Mutations in a nanobody designed against a Bacillus hypothetical protein

The starting design is a 113-residue nanobody modelled against a hypothetical protein from Bacillus, or possibly one domain of it. All structures and effects on binding are computed predictions, not measurements.

Target: MKKTLAISAITLALTGMGASSSFASSENVSVSPEKVLQSKAAKVNGDGFIVGQYFNLQNGEVSRPLEHKKDADLRISITNKSTGGVHWYLKDPSGRVIAQGDLAKDRTSNITHKKLTAGNYQLRVVSDINGTGSIYIGARTLE

Starting design: QVQLVESGGGLVQPGRSLRLSCAASGYTLSRGVMAWYRQAPGKQRELVASIYRGGSTSYADSVKGRFTISRDNGKNTVYLQMNSLKPEDTAVYYCNVRGLDYWGQGTQVTVSS

Computed backbone of the complex, before any changes:
């Protein structure tokens, strides 16, 4: 009974991407789990929570929508548990890059982006070397 | 004022080759992971090939063994050599920096008998 909540529904939605792992940049279209994740996150992590989990690099990249629900600071944490360095880009709702940086293997970036308007941002993380492994992404709208 | 300008497309018969070029201004190509994308009518833009900052490459399964991405940092230019072209390769081809949206007009490749 308990394990029914799991688990596999989210990962199975992504498995249809086997052949499309070579087609990475548009894969964040499976954003439909975004609503589910957000609902679970509100239960667990409270106000302003957006995301907090590891994502696997697919074809050297991971991309996440970040729903920043009010005009406020946005805190983003990234930990690189992939096989090499990555470069990350934070894009605002108009698609403009408003921040970026390098992040070496096994390092963490923890940045509060000041005074961002409400909207849908996007965090893109790109492997410098076609690396594999996972990237932790945490994000929270602050006061 | 980053500009990426694609060229080298055309109409060719199946089995022939084309070489696409992507000239960059306002961006130093060695700073990022460069890629070629393509978009066929009515379809989403798809990643075709990448060249990473260390020079390694990756390809979509549909083009492996037929397409080669390369970079000339001295000319700030990225290339796509496309061999053994198939009708399914018909699309507008774009270059870009992976993760960014410096989309230009692209270059049309049409493979048809």
């Amino acid at each position: 009974m308990k394990k029914t909540l799991a688990i596999s529904a989210i990962t199975l939605a992504l498995t249809g991407m086997g052949a499309s792992s070579s087609f990475a940049s548009s894969e964040n279209v499976s954003v439909s789990p975004e609503k589910v994740l957000q609902s679970k996150a509100a239960k667990v992590n409270g106000d302003g929570f957006i995301v907090g989990q590891y994502f696997n690099l697919q074809n050297g990249e991971v991309s996440r929508p970040l729903e920043h629900k009010k005009d406020a600071d946005l805190r983003i944490s990234i930990t690189n548990k992939s096989t090499g360095g990555v470069h990350w880009y934070l894009k605002d709702p108009s698609g403009r890059v408003i921040a970026q940086g390098d992040l070496a293997k096994d390092r963490t970036s923890n940045i509060t982006h000041k005074k961002l308007t409400a909207g849908n941002y996007q965090l893109r993380v790109v492997s410098d070397i076609n690396g594999t492994g996972s990237i932790y992404i945490g994000a929270r709208t602050l006061e | 004022q980053v500009q990426l300008v694609e060229s080298g497309g055309g109409l060719v018969q199946p089995g022939r080759s084309l070489r696409l070029s992507c000239a960059a201004s306002g961006y130093t190509l060695s700073r990022g992971v460069m890629a070629w994308y393509r978009q066929a009518p009515g379809k989403q833009r798809e990643l075709v090939a990448s060249i990473y900052r260390g020079g390694s490459t990756s390809y979509a399964d549909s083009v492996k063994g037929r397409f080669t991405i390369s970079r000339d940092n001295g000319k700030n230019t990225v290339y796509l050599q496309m061999n053994s072209l198939k009708p399914e390769d018909t699309a507008v081809y774009y270059c870009n920096v992976r993760g960014l949206d410096y989309w230009g007009q692209g270059t049309q490749v049409t493979v048809s008998s």

Residues are numbered sequentially along each chain, without an antibody numbering scheme. In CDR1, the binder's Val33 packs on target Val126. In CDR2, Tyr52 lies against the target's Asp128–Asn130 loop and hydrogen-bonds to Asn130, while Arg53 forms salt bridges with target Asp102 and Asp128. In CDR3, Arg98 pairs with target Glu61, Leu100 rests on target Tyr89, and Gly99 and Asp101 engage target Lys91. Each step is compared with the baseline, the best design up to that point.

When S58G and G99D are introduced in step 1, the predicted complex is much weaker. No reliable pose emerges. The binder's Ser58 only grazes target Asn130, but Gly99 hydrogen-bonds to target Lys91 through its backbone, and aspartate may restrict that backbone or add an unwelcome charge.

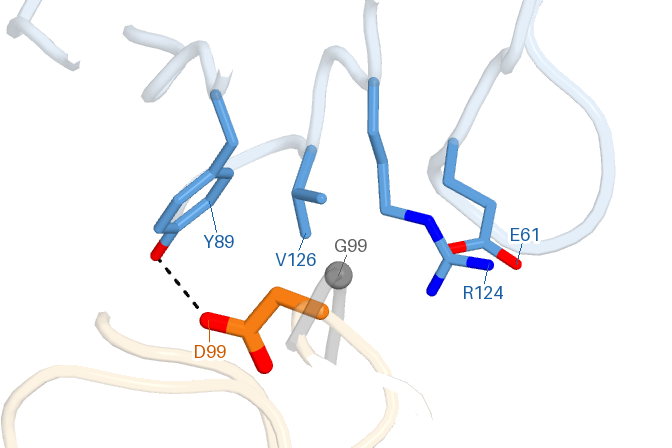
G99D near target Glu61, Tyr89, Arg124 and Val126, with the old side chain gray, the new one orange and target residues blue. Dashes in these pictures mark polar contacts in a single prediction; the text counts only contacts that most of the models share.

The S56A and S58N variant of step 2 is predicted to be a far weaker binder than the baseline. It has no dependable placement on the target. Both CDR2 serines make little or no target contact, so the contacts do not explain the loss.

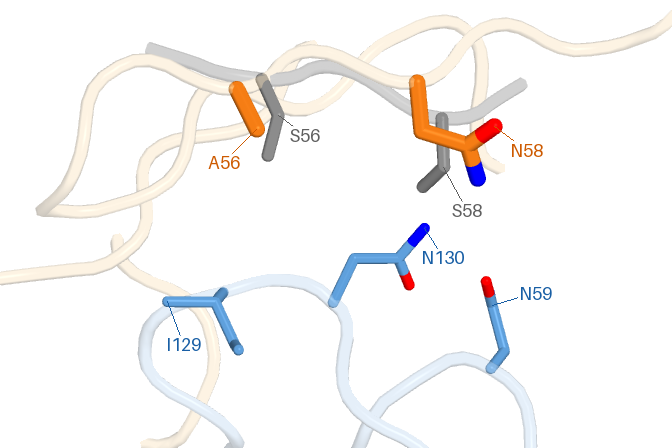
S58N and S56A with target Asn59, Ile129 and Asn130.

When R53Y and L100R enter the baseline in step 3, predicted binding declines sharply. The binding mode becomes uncertain. Tyrosine cannot reproduce Arg53's salt bridges to the two target aspartates, and arginine puts a charge where leucine covered target Tyr89. Either could be responsible.

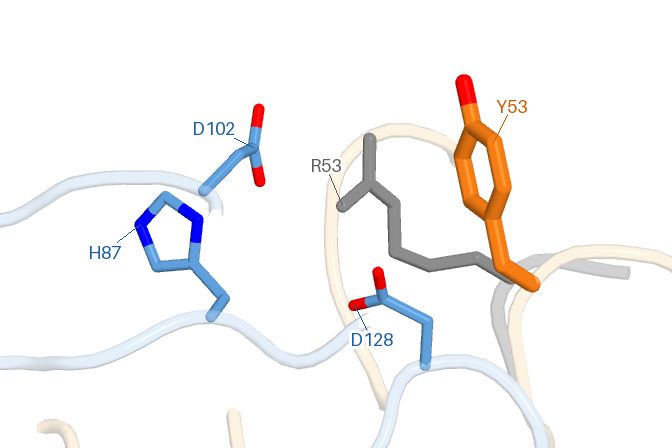
R53Y, laid onto the earlier pose, with target His87, Asp102 and Asp128.

In step 4, L100I with D101E is computed to be an affinity-enhancing change. The pose shifts. Ile100 keeps the packing on target Tyr89, adds target Val97 and makes a backbone hydrogen bond to Lys91. Glu101 bridges to target Arg124 where aspartate bridged to Lys91, although it approaches the like-charged Glu61. Broader nonpolar packing and a longer acidic reach may both contribute. Both mutations are carried forward.

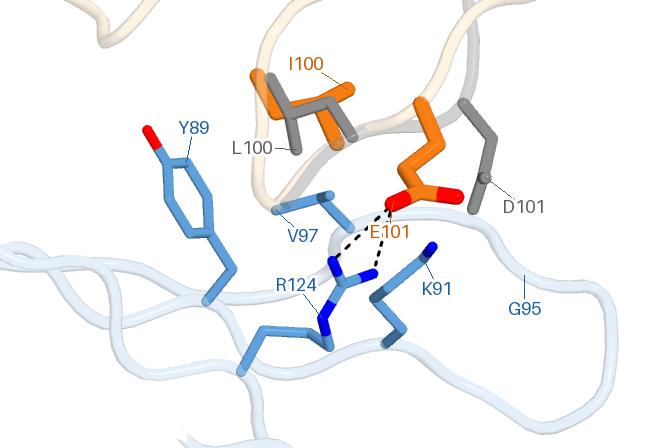
D101E and L100I with target Tyr89, Lys91, Val97 and Arg124.

In step 5, the G32Y and G99V substitutions greatly reduce predicted affinity. The variant cannot be placed with confidence. The binder's Gly32 has no steady contact, whereas Gly99 now lies close to target Tyr89, Lys91, Arg124 and Val126, where a branched side chain may be hard to accommodate.

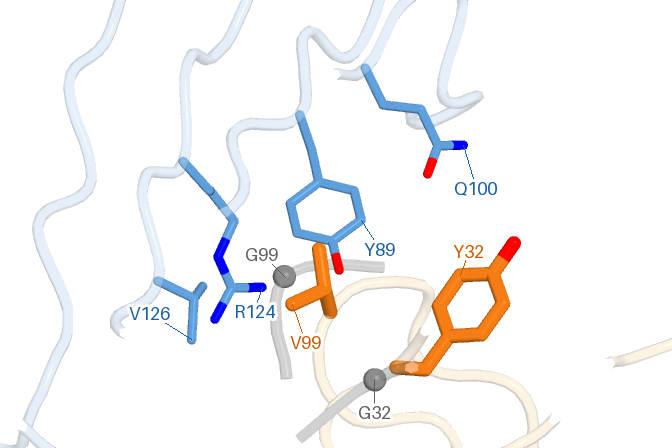
G99V and G32Y with target Tyr89, Gln100, Arg124 and Val126.

With V97I and G99Y in step 6, the modelled complex is weaker. Binder residue 97 loses its light touch on target Tyr89. Tyr99 packs on target Glu61, Tyr89, Arg124 and Val126 and hydrogen-bonds to Glu61 and Lys91. However, the pose shifts and, despite some new CDR2 contacts, Val33 leaves target Val126 and Tyr52 leaves Asp128 and Ile129. A large residue at 99 apparently fits only at a cost elsewhere.

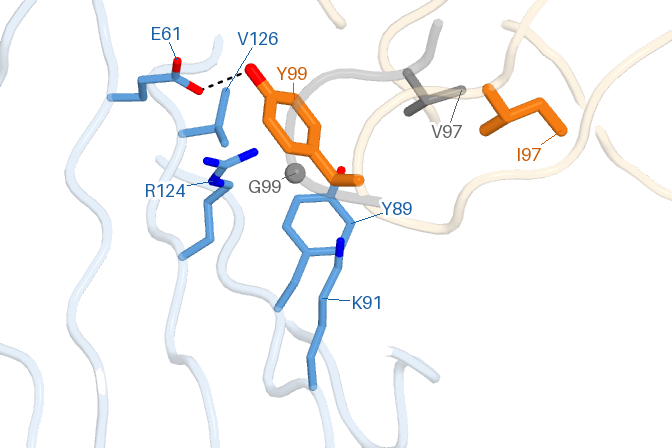
G99Y and V97I with target Glu61, Tyr89, Lys91, Arg124 and Val126.

The G54K and S56Y variant of step 7 is expected to bind more weakly than the baseline. Two marginal CDR2 positions gain contacts: both pack on target Ile129, and Lys54 also packs on Asp128 and bonds to its backbone. The pose shifts, and Arg53 gains a hydrogen bond to target His87. These additions do not account for the decline.

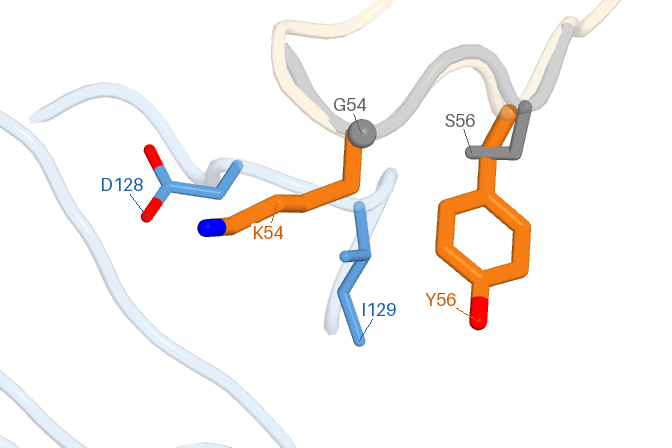
G54K and S56Y with target Asp128 and Ile129, the old binder laid onto the new pose.

When V33H and I100Y are introduced in step 8, predicted binding falls steeply. No convincing pose remains. Both mutations put larger, more polar rings in place of compact aliphatic groups, which may disrupt packing on target Val126 and on target Tyr89 and Val97.

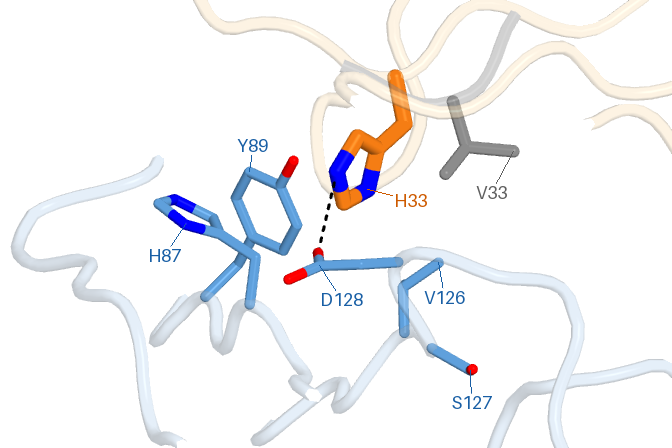
V33H with target His87, Tyr89, Val126, Ser127 and Asp128.

In step 9, G54R with I100S is roughly affinity-neutral in the prediction. Arg54 only brushes target Asp128 and Ile129. Ser100 retains the Tyr89 contact and the backbone bond to Lys91 but loses target Val97. In the shifted pose, Glu101 leaves target Arg124 and Glu61 for target Arg96 and Val97, which may compensate. The baseline is unchanged.

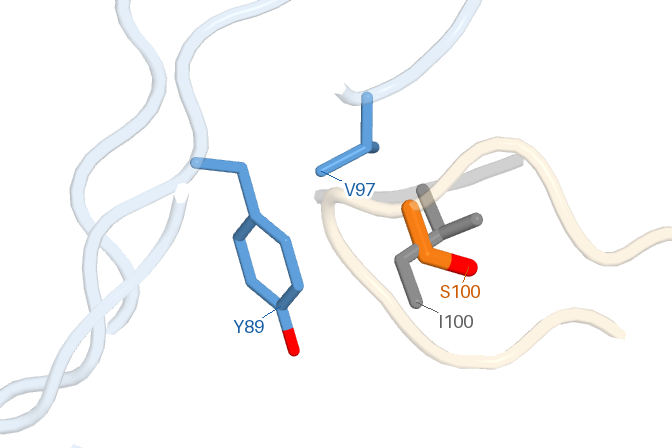
I100S with target Tyr89 and Val97.

The V33N and Y52W substitutions of step 10 reduce computed affinity. Asn33 stays on target Val126 and adds a hydrogen bond to the Ser127 backbone, and Arg53 gains one to target His87. Trp52 reaches target Gly60 and Ser127 but gives up the Asp128 packing and the Asn130 hydrogen bond. A polar group against valine, or the bulkier ring, may outweigh the gains.

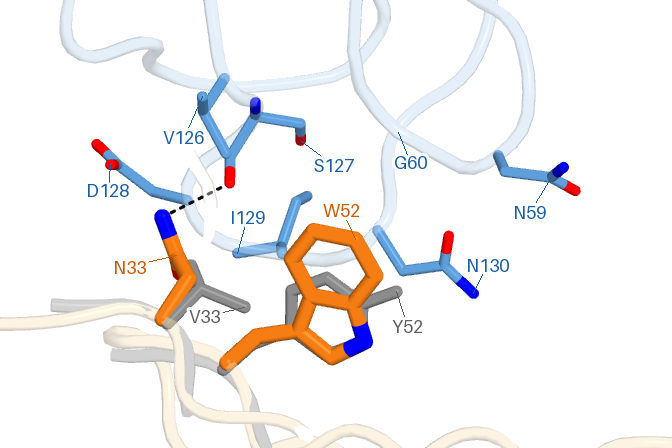
Y52W and V33N with target Val126 through Asn130, the old binder laid onto the new pose.

When S56F and E101D are introduced in step 11, the predicted complex is far weaker. Phe56, like serine, scarcely meets target Ile129. Asp101 keeps the salt bridge to target Arg124 and is no longer close to Glu61. The contacts offer no clear reason for so large a loss.

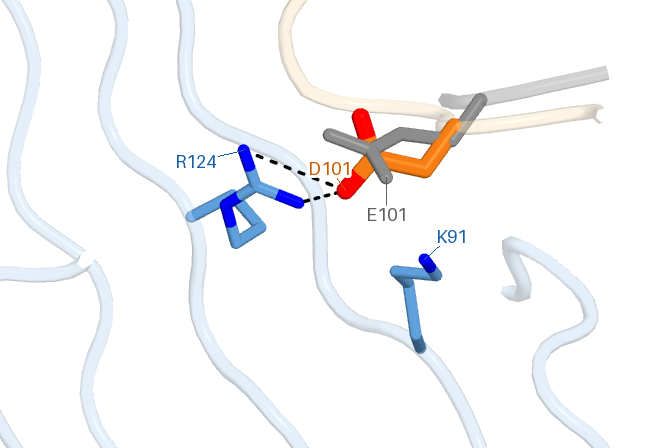
E101D with target Lys91 and Arg124.

The Y52F and S56A variant of step 12 is predicted to bind about as well as the baseline. Phe52 loses the hydrogen bond to target Asn130 but packs along Ser127 through Asn130, suggesting that the ring matters more than the hydroxyl. Ala56 makes no steady contact, and Glu101 is no longer near target Glu61. Neither mutation is kept.

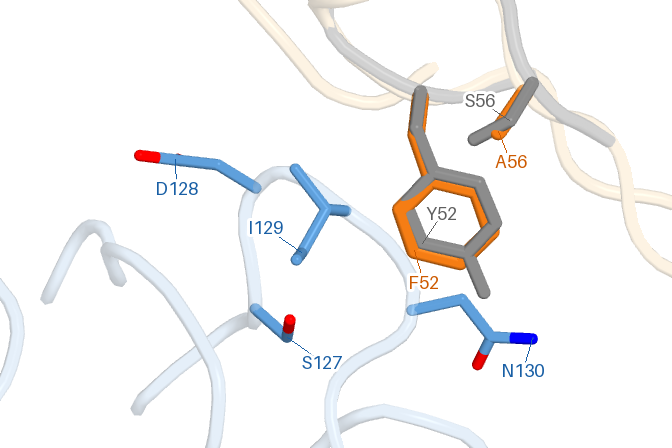
Y52F and S56A with target Ser127 through Asn130, the old binder laid onto the new pose.

When V33L and R98K enter the baseline in step 13, modelled binding declines markedly. The pose is left unresolved. The binder's Arg98 bonds to the target's Asn59 backbone, bridges to Glu61 and packs on Val126. Lysine keeps the charge but lacks the guanidinium group that can serve several partners, while Leu33 may crowd the same valine.

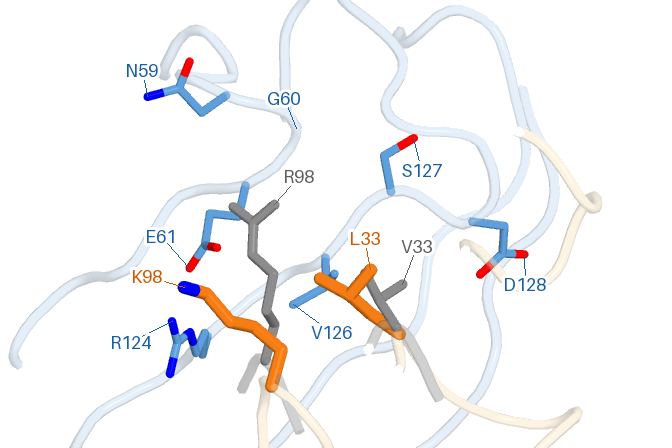
R98K and V33L with target Asn59, Glu61, Val126 and nearby residues.

In step 14, V33Y with G99Q is predicted to be a strongly affinity-reducing change. No trustworthy pose is found. Both mutations add bulk beside target Val126, where the binder's valine and glycine may allow a closer approach.

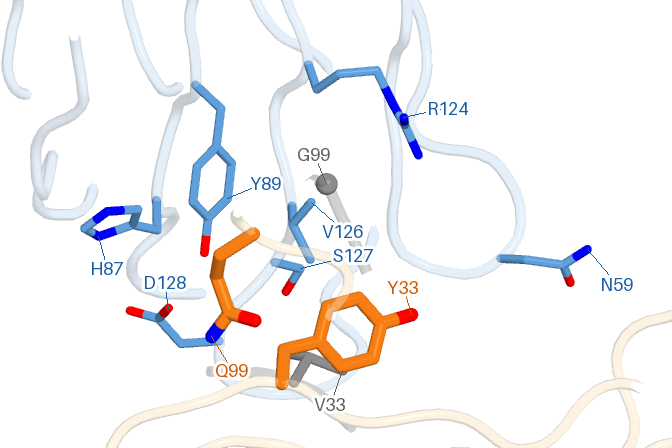
G99Q and V33Y, laid onto the earlier pose, with target Tyr89, Arg124, Val126 and nearby residues.

The R53S and V97Y substitutions of step 15 sharply reduce expected affinity. The binder has no well-defined position. Ser53 cannot form the salt bridges to target Asp102 and Asp128, a plausible cause, although the large ring at binder position 97, near target Tyr89, may also interfere.

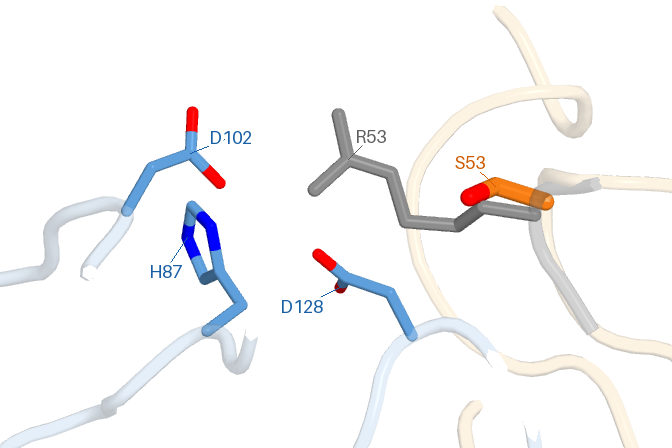
R53S, laid onto the earlier pose, with target His87, Asp102 and Asp128.

With R98K and G99F in step 16, the computed complex is much weaker. The pose is again uncertain. The pair alters the arginine that holds target Asn59 and Glu61 and replaces the adjacent glycine. Both positions have featured in earlier losses, and their effects cannot be separated.

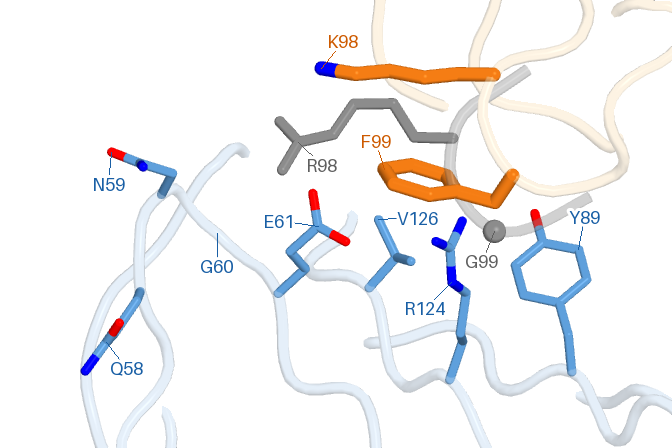
G99F and R98K with target Asn59, Glu61, Tyr89, Arg124 and Val126.

The G32Y and G54S variant of step 17 is predicted to be a stronger binder than the baseline. Tyr32 packs on target Tyr89, giving an idle CDR1 position an aromatic contact. Ser54 forms a backbone-to-backbone hydrogen bond with target Asp128, but Lys54 did so too, so that bond alone seems insufficient. Tyr32's presence here suggests that G99V drove the loss in step 5. Both mutations join the baseline.

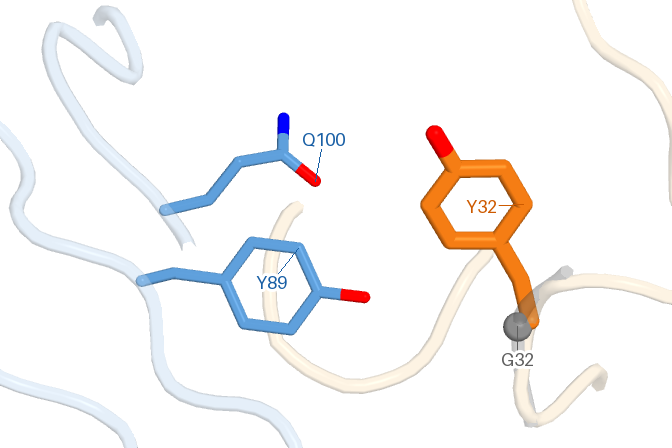
G32Y with target Tyr89 and Gln100, the old binder laid onto the new pose.

When Y32P and R53Y are introduced in step 18, predicted binding declines steeply. Pro32 loses the packing on target Tyr89. Tyr53 keeps the backbone bond and packing with target Asp128 but forfeits both salt bridges. The pose shifts, and the binder's Arg31 takes over the two aspartates, evidently without making up the loss.

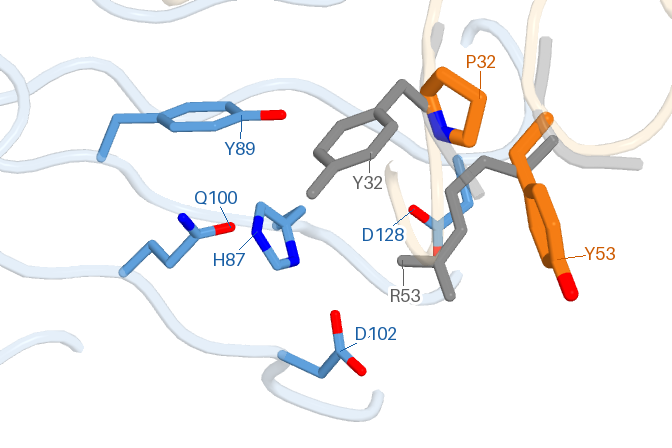
R53Y and Y32P with target His87, Tyr89, Asp102 and Asp128.

The best design overall comes from step 17 and carries G32Y, G54S, L100I and D101E. It is predicted to bind far better than the start, with moderate confidence in the interface. Its framework and Tyr102 also touch the target's first few residues, contacts that no step probes.

Final design: QVQLVESGGGLVQPGRSLRLSCAASGYTLSRYVMAWYRQAPGKQRELVASIYRSGSTSYADSVKGRFTISRDNGKNTVYLQMNSLKPEDTAVYYCNVRGIEYWGQGTQVTVSS

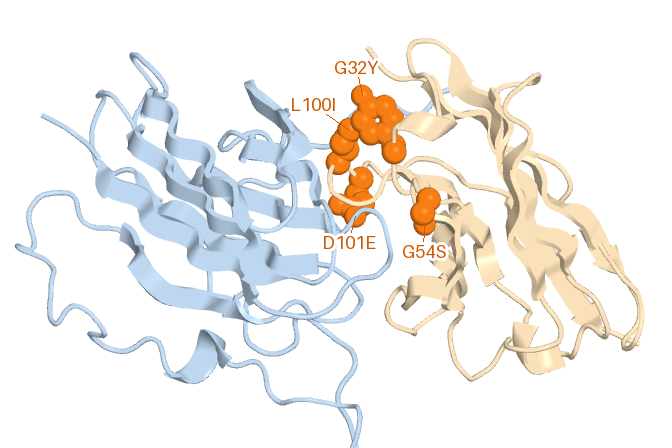
The final complex, with the target pale blue, the binder pale orange and side chains that differ from the start as orange spheres.

Because mutations come in pairs, preferences at single positions remain inferences. The predictions favor arginine at binder position 53, facing target Asp102 and Asp128, and at 98, facing target Glu61 and the Asn59 backbone. They favor Tyr32 and Ile100 around target Tyr89, although Ser100 is tolerated alongside Arg54, and glutamate at 101 toward target Arg124. Target Val126 appears best matched by compact, nonpolar Val33, and the target's Asp128–Asn130 loop by tyrosine or phenylalanine at 52 with serine at 54.

The predictions disfavor replacing either arginine or Val33, adding bulk at 56, and placing arginine or tyrosine at 100. They also favor keeping Gly99, since every variant that replaces it fares worse, even one that makes additional contacts there.